The starting design is an 83-residue minibinder that lays its N-terminal loop across an ASCH domain-containing protein, with two helices adding further contacts.

Target sequence: MLPPDEVAALPRGEYALPGPLRDRLVAAILTGKKTTTSSLAAEYSLTHTPLPRPGDREVVVDSAGQPVCVTENEQVEIRPLGQVTTAHALGEGEGFANVAEWRAAHVEFWQSLATEPVPLDDDTDVVCVRFRVVQRL

Starting binder sequence: YPIRAWKPPQGNPDMQVRFAELVVRYLEKRIPDLARAIEEAESARERREAIEAYGSSLDQLPEAFLVLERVKRERAEARARAQ

A model of the two together, with the target as the first chain:
């Protein structure tokens, strides 16, 4: 278990805006229902940001900004959007029944953030992270 | 209609600012669209749903601005330490 000063030094894991969605996602992380998260590989390349790696840790915060747990990445894969697995989709902890629901929601979200239409297709690279809680606070 | 759990890379202030700016922009575009949807609704159900989405978006916008101001401040601090 990390001491408090080492936890405070970890990057903050902020899921969504503070509010009901964050509360739901944080609860899902703490109960083990959420073990995966997804991002576009292009976001990393556009900002010259290193990809996440196995072993990376962060401290998850709640809607009040208070640390609630430490997570550690177990697996990081880049997969084409058309090849995201059912296990990854279910691990998002948002109640998706299958990959199709996962894809519809994520494409909608990613396109809604674009300043101009950006086509996403089966070949679009998705960073697929699986993580676990390693310490509860 | 929730804003999803997009989570930018840990420890990257530029990505944190990028995310927060995009969320503010999204809400700023959506609010007038929802106001128009209220006016153009063809049924009581459609109008009620549009009103609820509009109110939710208005509630989220101050939080999005507070997040944006915080991550900008954190980026400025990180840049000062690196110089």
């Amino acid at each position: 278990m990390l001491p408090p000063d080492e936890v405070a030094a970890l990057p903050r894991g902020e899921y969504a805006l503070p509010g009901p969605l964050r509360d739901r996602l944080v609860a899902a992380i703490l109960t083990g229902k959420k073990t995966t998260t997804s991002s576009l590989a292009a976001e990393y390349s556009l900002t010259h940001t290193p990809l996440p790696r196995p072993g990376d840790r962060e401290v998850v915060v709640d809607s009040a900004g208070q640390p609630v747990c430490v997570t550690e990445n177990e697996q990081v894969e880049i997969r084409p959007l058309g090849q995201v697995t059912t296990a990854h989709a279910l691990g998002e902890g948002e109640g998706f029944a299958n990959v199709a629901e996962w894809r519809a929601a994520h494409v909608e979200f990613w396109q809604s953030l674009a300043t101009e239409p950006v086509p996403l297709d089966d070949d679009t690279d998705v960073v697929c992270v699986r993580f676990r809680v390693v310490q509860r606070l | 209609y929730p804003i999803r759990a997009w989570k930018p890379p840990q420890g990257n202030p530029d990505m944190q600012v990028r995310f927060a700016e995009l969320v503010v922009r999204y809400l700023e575009k959506r609010i007038p669209d929802l106001a128009r949807a209220i006016e153009e609704a063809e049924s009581a159900r459609e109008r009620r749903e549009a009103i609820e989405a509009y109110g939710s978006s208005l509630d989220q916008l101050p939080e999005a601005f507070l997040v944006l101001e915080r991550v900008k401040r954190e980026r400025a601090e990180a840049r000062a330490r690196a110089q």

In the binder's loop, Arg4 and Lys7 form salt bridges with target Glu94 and Glu58, while Trp6 rests against target Phe109 and Leu113. From the first helix, binder Met15 and Arg18 meet target Glu43, and the second helix reaches target Arg12, Glu14 and Leu17.

All structures and outcomes here are computed, and none is measured. Each candidate makes one substitution in the incumbent, the best binder so far, and only improvements carry forward.

## Candidate 1

Problem: Binder Gln10, in the loop, lies against target Pro11 and Glu58. Does binding get worse or better on changing glutamine 10 to threonine?

Solution: Better, the prediction says, and Thr10 joins the incumbent. It still touches Pro11 and now hydrogen-bonds to Glu58. The shorter side chain probably places its polar group better for that carboxylate.

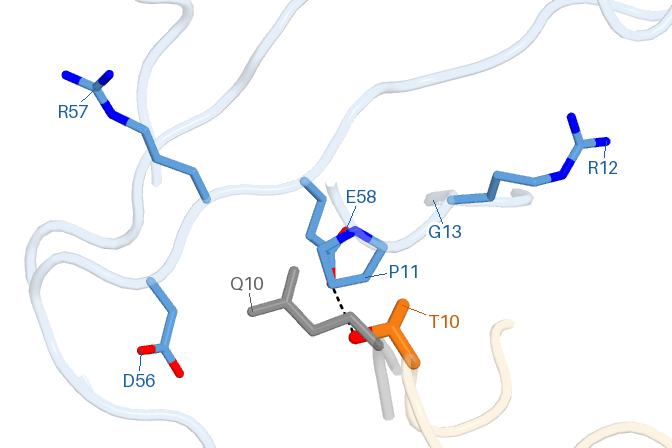
Binder glutamine 10 (gray) to threonine (orange), with target residues including Pro11 and Glu58 in blue. Here and below, any dashes link polar atoms that lie close in one sampled model; the text goes by what most predictions agree on, which may be fewer bonds.

## Candidate 2

Problem: Binder Leu27, in the first helix, only grazes target Leu17. Does leucine 27 to lysine help or hurt?

Solution: It hurts predicted binding. Lysine grazes Leu17 too, so local contacts offer no explanation, although farther away binder Arg4 switches its salt bridge from target Glu94 to Glu108.

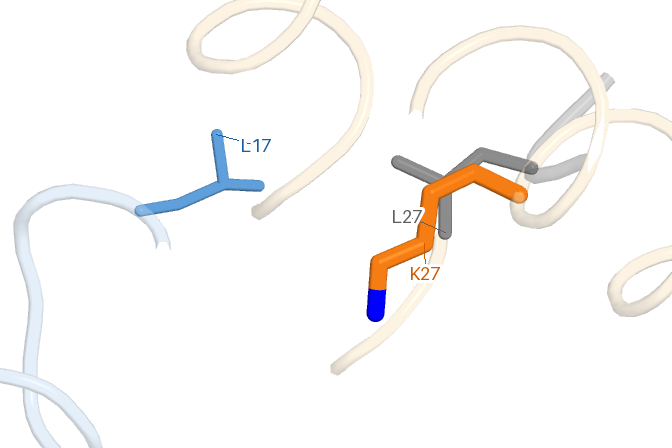
Leucine 27 to lysine, with target Leu17.

## Candidate 3

Problem: Binder Asn12, in the loop, hydrogen-bonds to target Thr49. Does asparagine 12 to tyrosine reduce affinity?

Solution: No, computed affinity seems steady, and Asn12 stays. The ring leans on target Thr49 and Pro50, perhaps making up for the lost hydrogen bond.

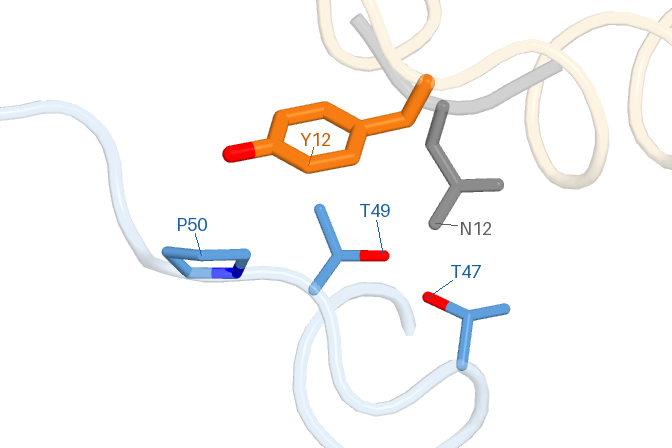
Asparagine 12 to tyrosine, with target Thr47, Thr49 and Pro50.

## Candidate 4

Problem: Binder Lys7 lies against target Tyr15 and pairs with Glu58. True or false: compared with the incumbent, lysine 7 to histidine changes binding very little.

Solution: True, as modelled, so Lys7 remains. Histidine touches target Gly13 and Tyr15 and hydrogen-bonds to Glu58, which apparently stands in for the salt bridge.

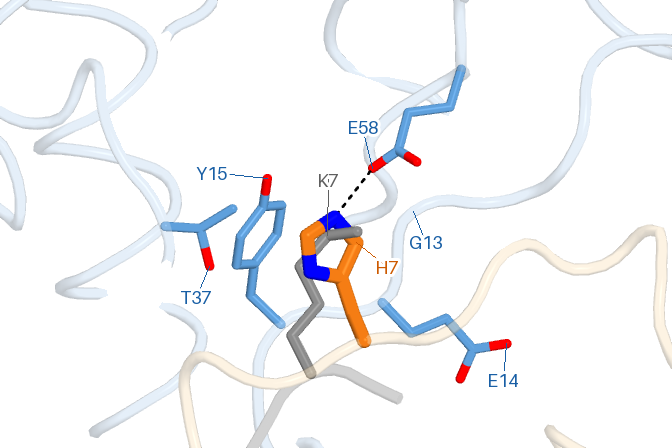
Lysine 7 to histidine, with target Gly13, Tyr15 and Glu58.

## Candidate 5

Problem: Binder Met15, in the first helix, nestles against target Glu43 and Thr47. Does methionine 15 to leucine weaken the interaction?

Solution: Yes, it weakens the predicted interaction. Leucine touches target Thr47 and Thr49 but loses Glu43. Its shorter, branched side chain may lack the reach to follow this target helix.

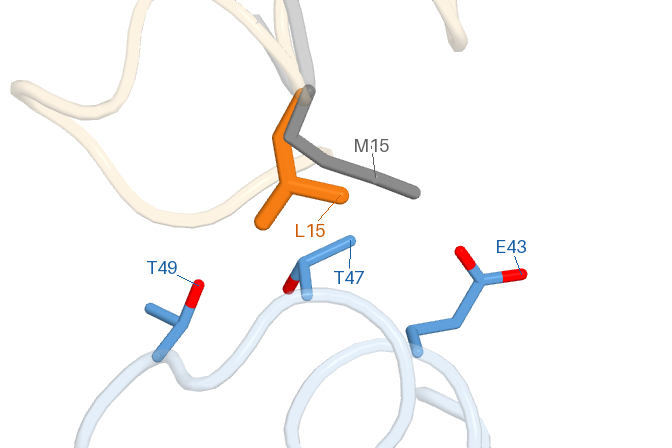
Methionine 15 to leucine, with target Glu43, Thr47 and Thr49.

## Candidate 6

Problem: Binder Thr10 touches target Pro11 and hydrogen-bonds to Glu58. Would threonine 10 to asparagine disrupt binding?

Solution: No, modelled binding looks undisturbed, and Thr10 is retained. Asparagine preserves both interactions, suggesting that either compact hydrogen-bond donor suits this spot.

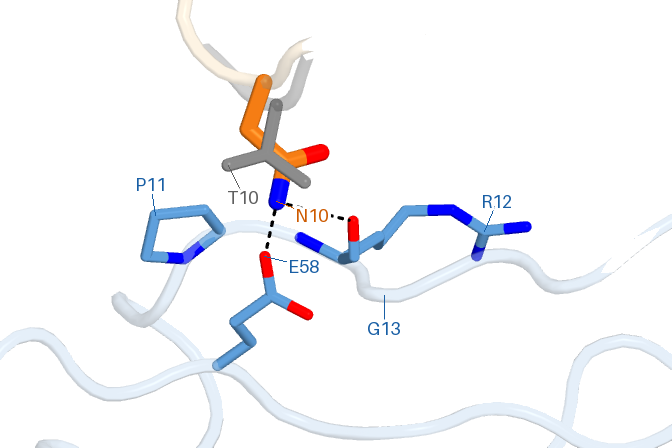
Threonine 10 to asparagine, with target Pro11 and Glu58.

## Candidate 7

Problem: Binder Lys7 links the loop to target Tyr15 and Glu58. Does binding get worse or better with lysine 7 to tyrosine?

Solution: Worse, by prediction. The binder shifts, tyrosine merely brushes target Glu14, and binder Trp6 loses its backbone hydrogen bond to target Ala16. The ring is probably too large for a space that accepts lysine or histidine.

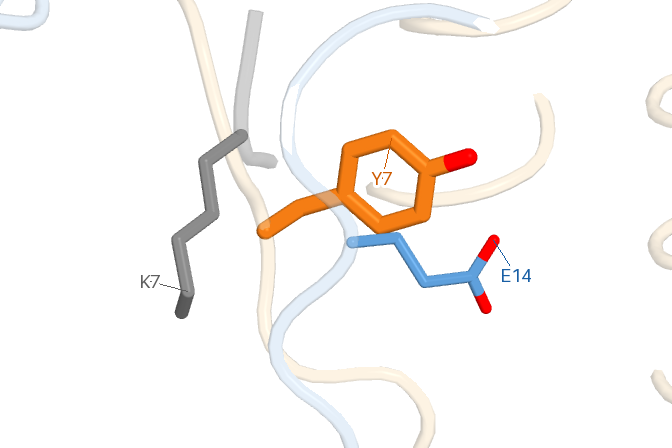
Lysine 7 to tyrosine near target Glu14, with the old binder overlaid on the new pose.

## Candidate 8

Problem: Binder Arg18, in the first helix, forms a salt bridge with target Glu43. Does arginine 18 to lysine help or hurt?

Solution: It is expected to hurt. Lysine keeps the positive charge but finds no lasting partner on the target. The bridge likely depends on arginine's longer reach and broad guanidinium group.

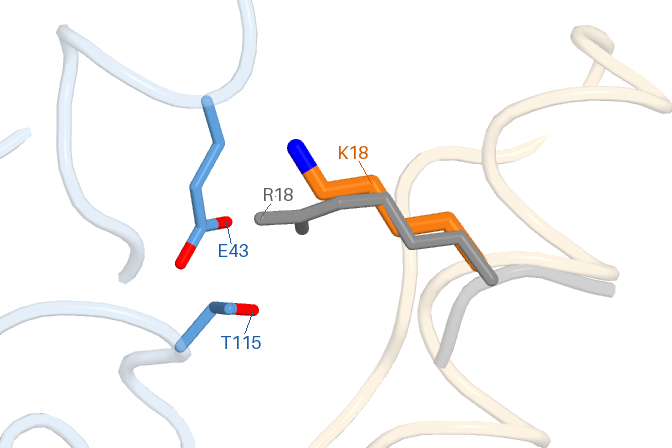
Arginine 18 to lysine, with target Glu43 and Thr115.

## Candidate 9

Problem: Binder Lys7 runs along target Tyr15 and offers its charge to Glu58. Does lysine 7 to asparagine reduce affinity?

Solution: Yes, predicted affinity seems to decrease. The binder cannot be placed reliably, so its new contacts are unknown. Asparagine may be too short to engage both partners as lysine and histidine do.

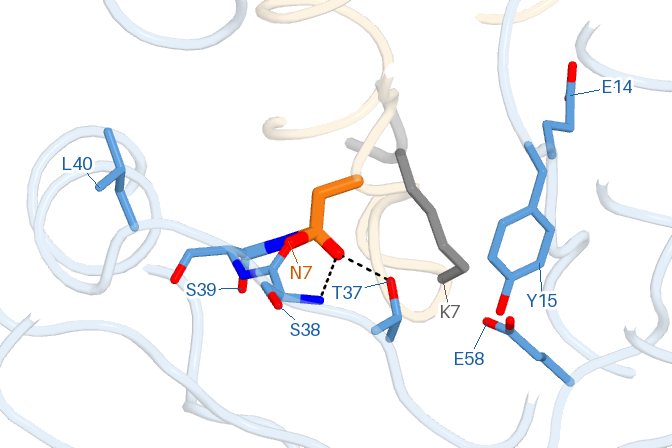
Lysine 7 to asparagine, with target Tyr15, Thr37 and Glu58.

## Candidate 10

Problem: Binder Ala5, in the loop, touches target His106 and Phe109. True or false: alanine 5 to phenylalanine leaves binding close to the incumbent's.

Solution: True, by computation, and Ala5 stays. The ring keeps both neighbors and adds target Ala105, but the extra nonpolar surface seems to bring little.

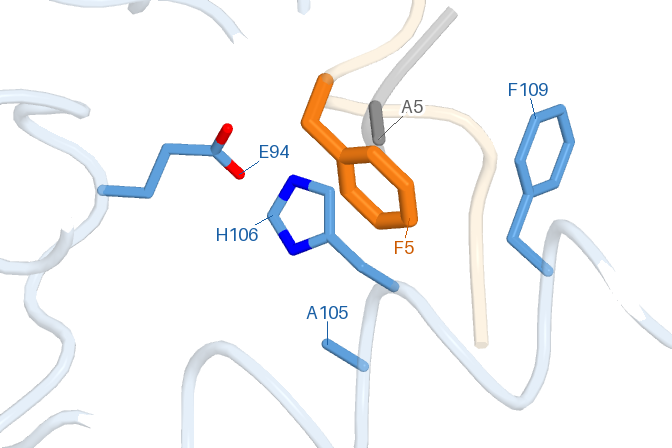
Alanine 5 to phenylalanine, with target Ala105, His106 and Phe109.

## Candidate 11

Problem: Binder Leu22, in the first helix, rests on target Leu113. Does leucine 22 to glycine weaken the interaction?

Solution: No, the modelled interaction tightens, and Gly22 enters the incumbent. Glycine hardly reaches target Ser112 and Leu113, but binder Met15 gains contact with target Tyr44 and Thr49, and binder Arg18 settles against target Glu43. Removing bulk may let the helix seat better.

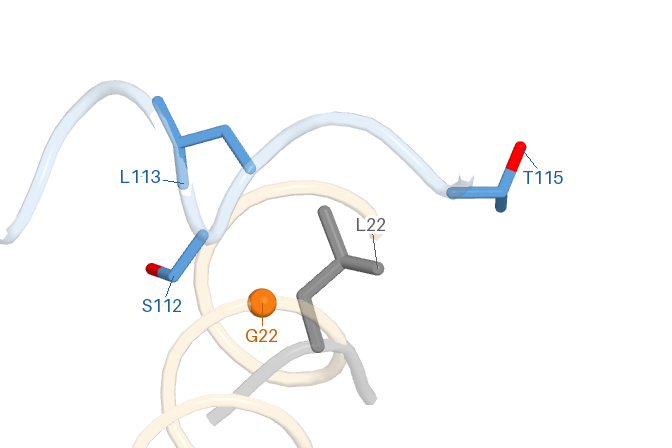
Leucine 22 to glycine, with target Ser112, Leu113 and Thr115.

## Candidate 12

Problem: Binder Arg4, in the loop, forms a salt bridge with target Glu94 and touches Ala105. Would arginine 4 to proline disrupt binding?

Solution: No, it enhances predicted binding, and Pro4 carries forward. The bridge is gone, but proline sits against target Ala105, His106 and Phe109. A compact ring plausibly suits this largely nonpolar helix face and may also stiffen the loop.

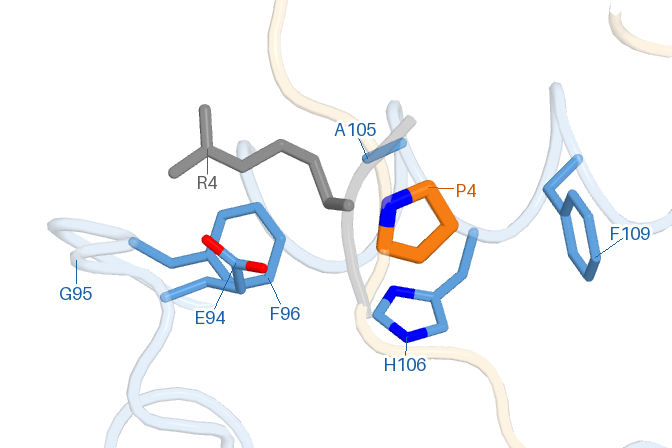
Arginine 4 to proline, with target Glu94, Ala105, His106 and Phe109.

## Candidate 13

Problem: Binder Trp6, in the loop, lies against target Ala16, Leu17 and Phe109 and shares a backbone hydrogen bond with Ala16. Does binding get worse or better with tryptophan 6 to aspartate?

Solution: Worse, as computed. The backbone bond survives, but the nonpolar contacts vanish and aspartate sits near target Glu92. Lost packing and repulsion between negative charges probably both contribute.

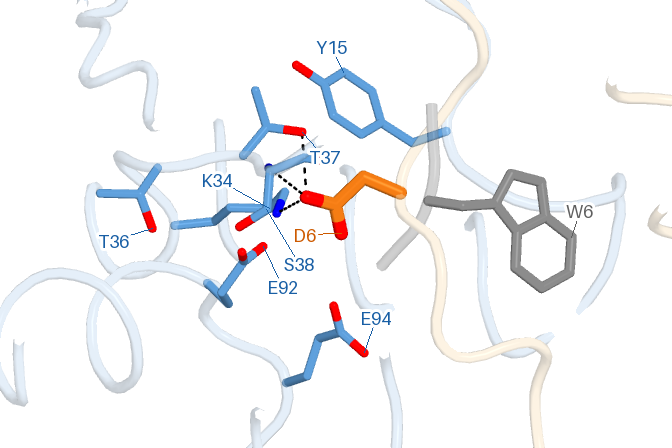
Tryptophan 6 to aspartate, with target Tyr15, Lys34 and Glu92.

## Candidate 14

Problem: Binder Pro8, in the loop, makes only glancing contact with target Glu14. Does proline 8 to leucine help or hurt?

Solution: It helps predicted binding, and Leu8 joins the incumbent. Leucine lies against Glu14, and their backbones form a hydrogen bond. Proline lacks an amide hydrogen, so supplying one may be what allows this pairing.

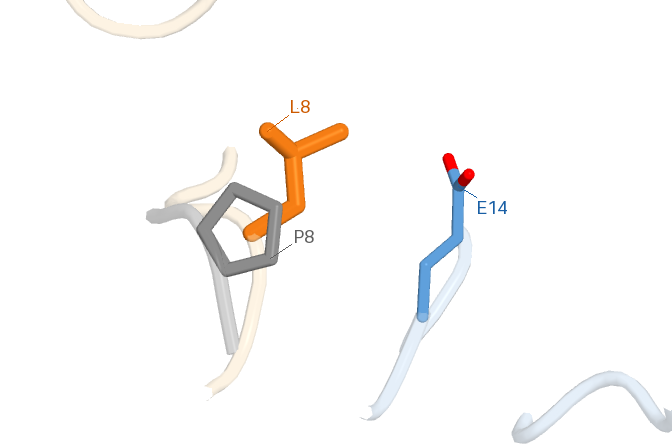
Proline 8 to leucine, with target Glu14.

## Candidate 15

Problem: Binder Met15 now touches target Glu43, Tyr44, Thr47 and Thr49. Does methionine 15 to histidine reduce affinity?

Solution: No, modelled affinity seems steady, and Met15 remains. Histidine gives up Thr49 but keeps the others. Unlike leucine, it reaches Glu43, which may explain why it is tolerated.

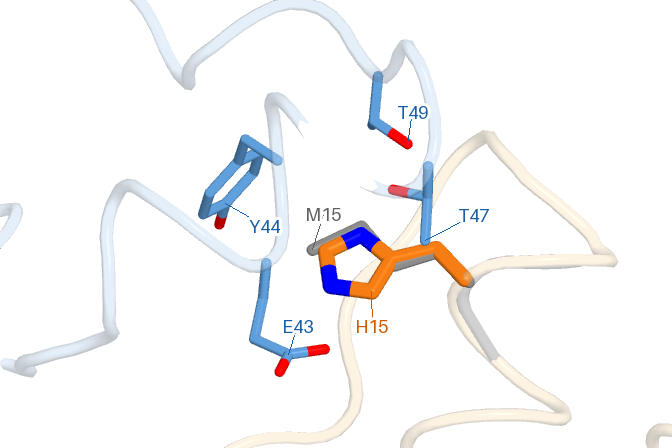
Methionine 15 to histidine, with target Glu43, Tyr44, Thr47 and Thr49.

## Candidate 16

Problem: Binder Ala5 now touches target Leu25 and Glu94, and its backbone hydrogen-bonds to the latter. True or false: compared with the incumbent, alanine 5 to valine changes binding very little.

Solution: True, the prediction says, so Ala5 stays. Valine adds contact with target Phe96, and the backbone bond moves to target His106. This position appears to accept nonpolar side chains of varied size.

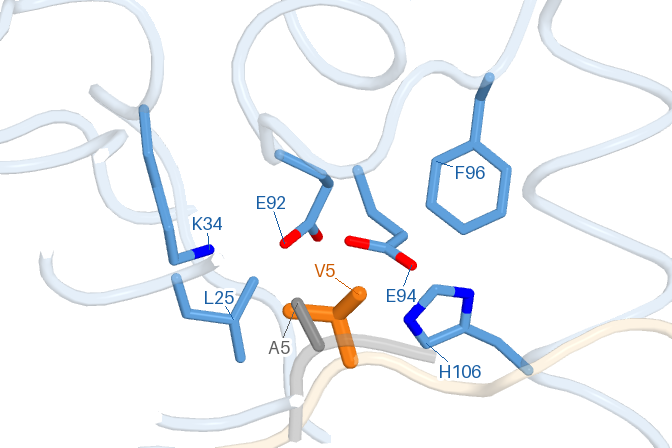
Alanine 5 to valine, with target Leu25, Glu94, Phe96 and His106.

## What the target wants

The best design combines glutamine 10 to threonine, leucine 22 to glycine, arginine 4 to proline and proline 8 to leucine. It is predicted to bind far better than the start, with a confidently modelled interface.

Final binder sequence: YPIPAWKLPTGNPDMQVRFAEGVVRYLEKRIPDLARAIEEAESARERREAIEAYGSSLDQLPEAFLVLERVKRERAEARARAQ

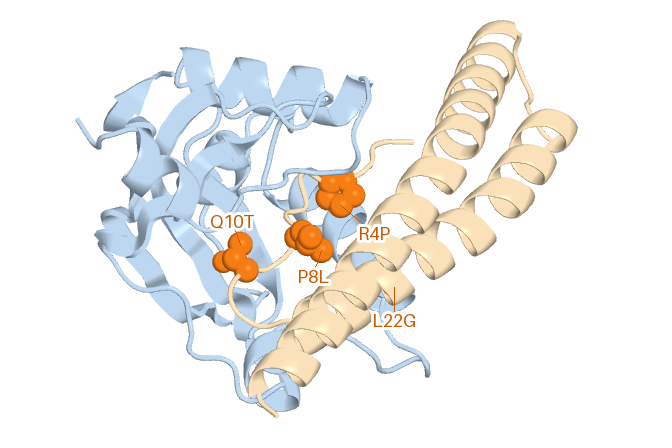
The final complex, with the target pale blue, the binder pale orange and side chains that differ from the start as orange spheres.

The predictions favor a binder loop that pairs its backbone with target Glu14 and Ala16, with leucine preferred over proline at position 8. They favor proline at 4 and tryptophan at 6 against target Phe109. Target Glu58 is best served by lysine or histidine at binder position 7 and a compact donor, threonine or asparagine, at 10. Positions 5 and 12 tolerate larger side chains without evident gain.

In the first helix, the predictions favor methionine or histidine at 15 and arginine at 18, both positions reaching target Glu43, and glycine over leucine at 22. They argue against aspartate at 6, tyrosine or asparagine at 7, lysine at 27, and even the seemingly conservative leucine at 15 and lysine at 18.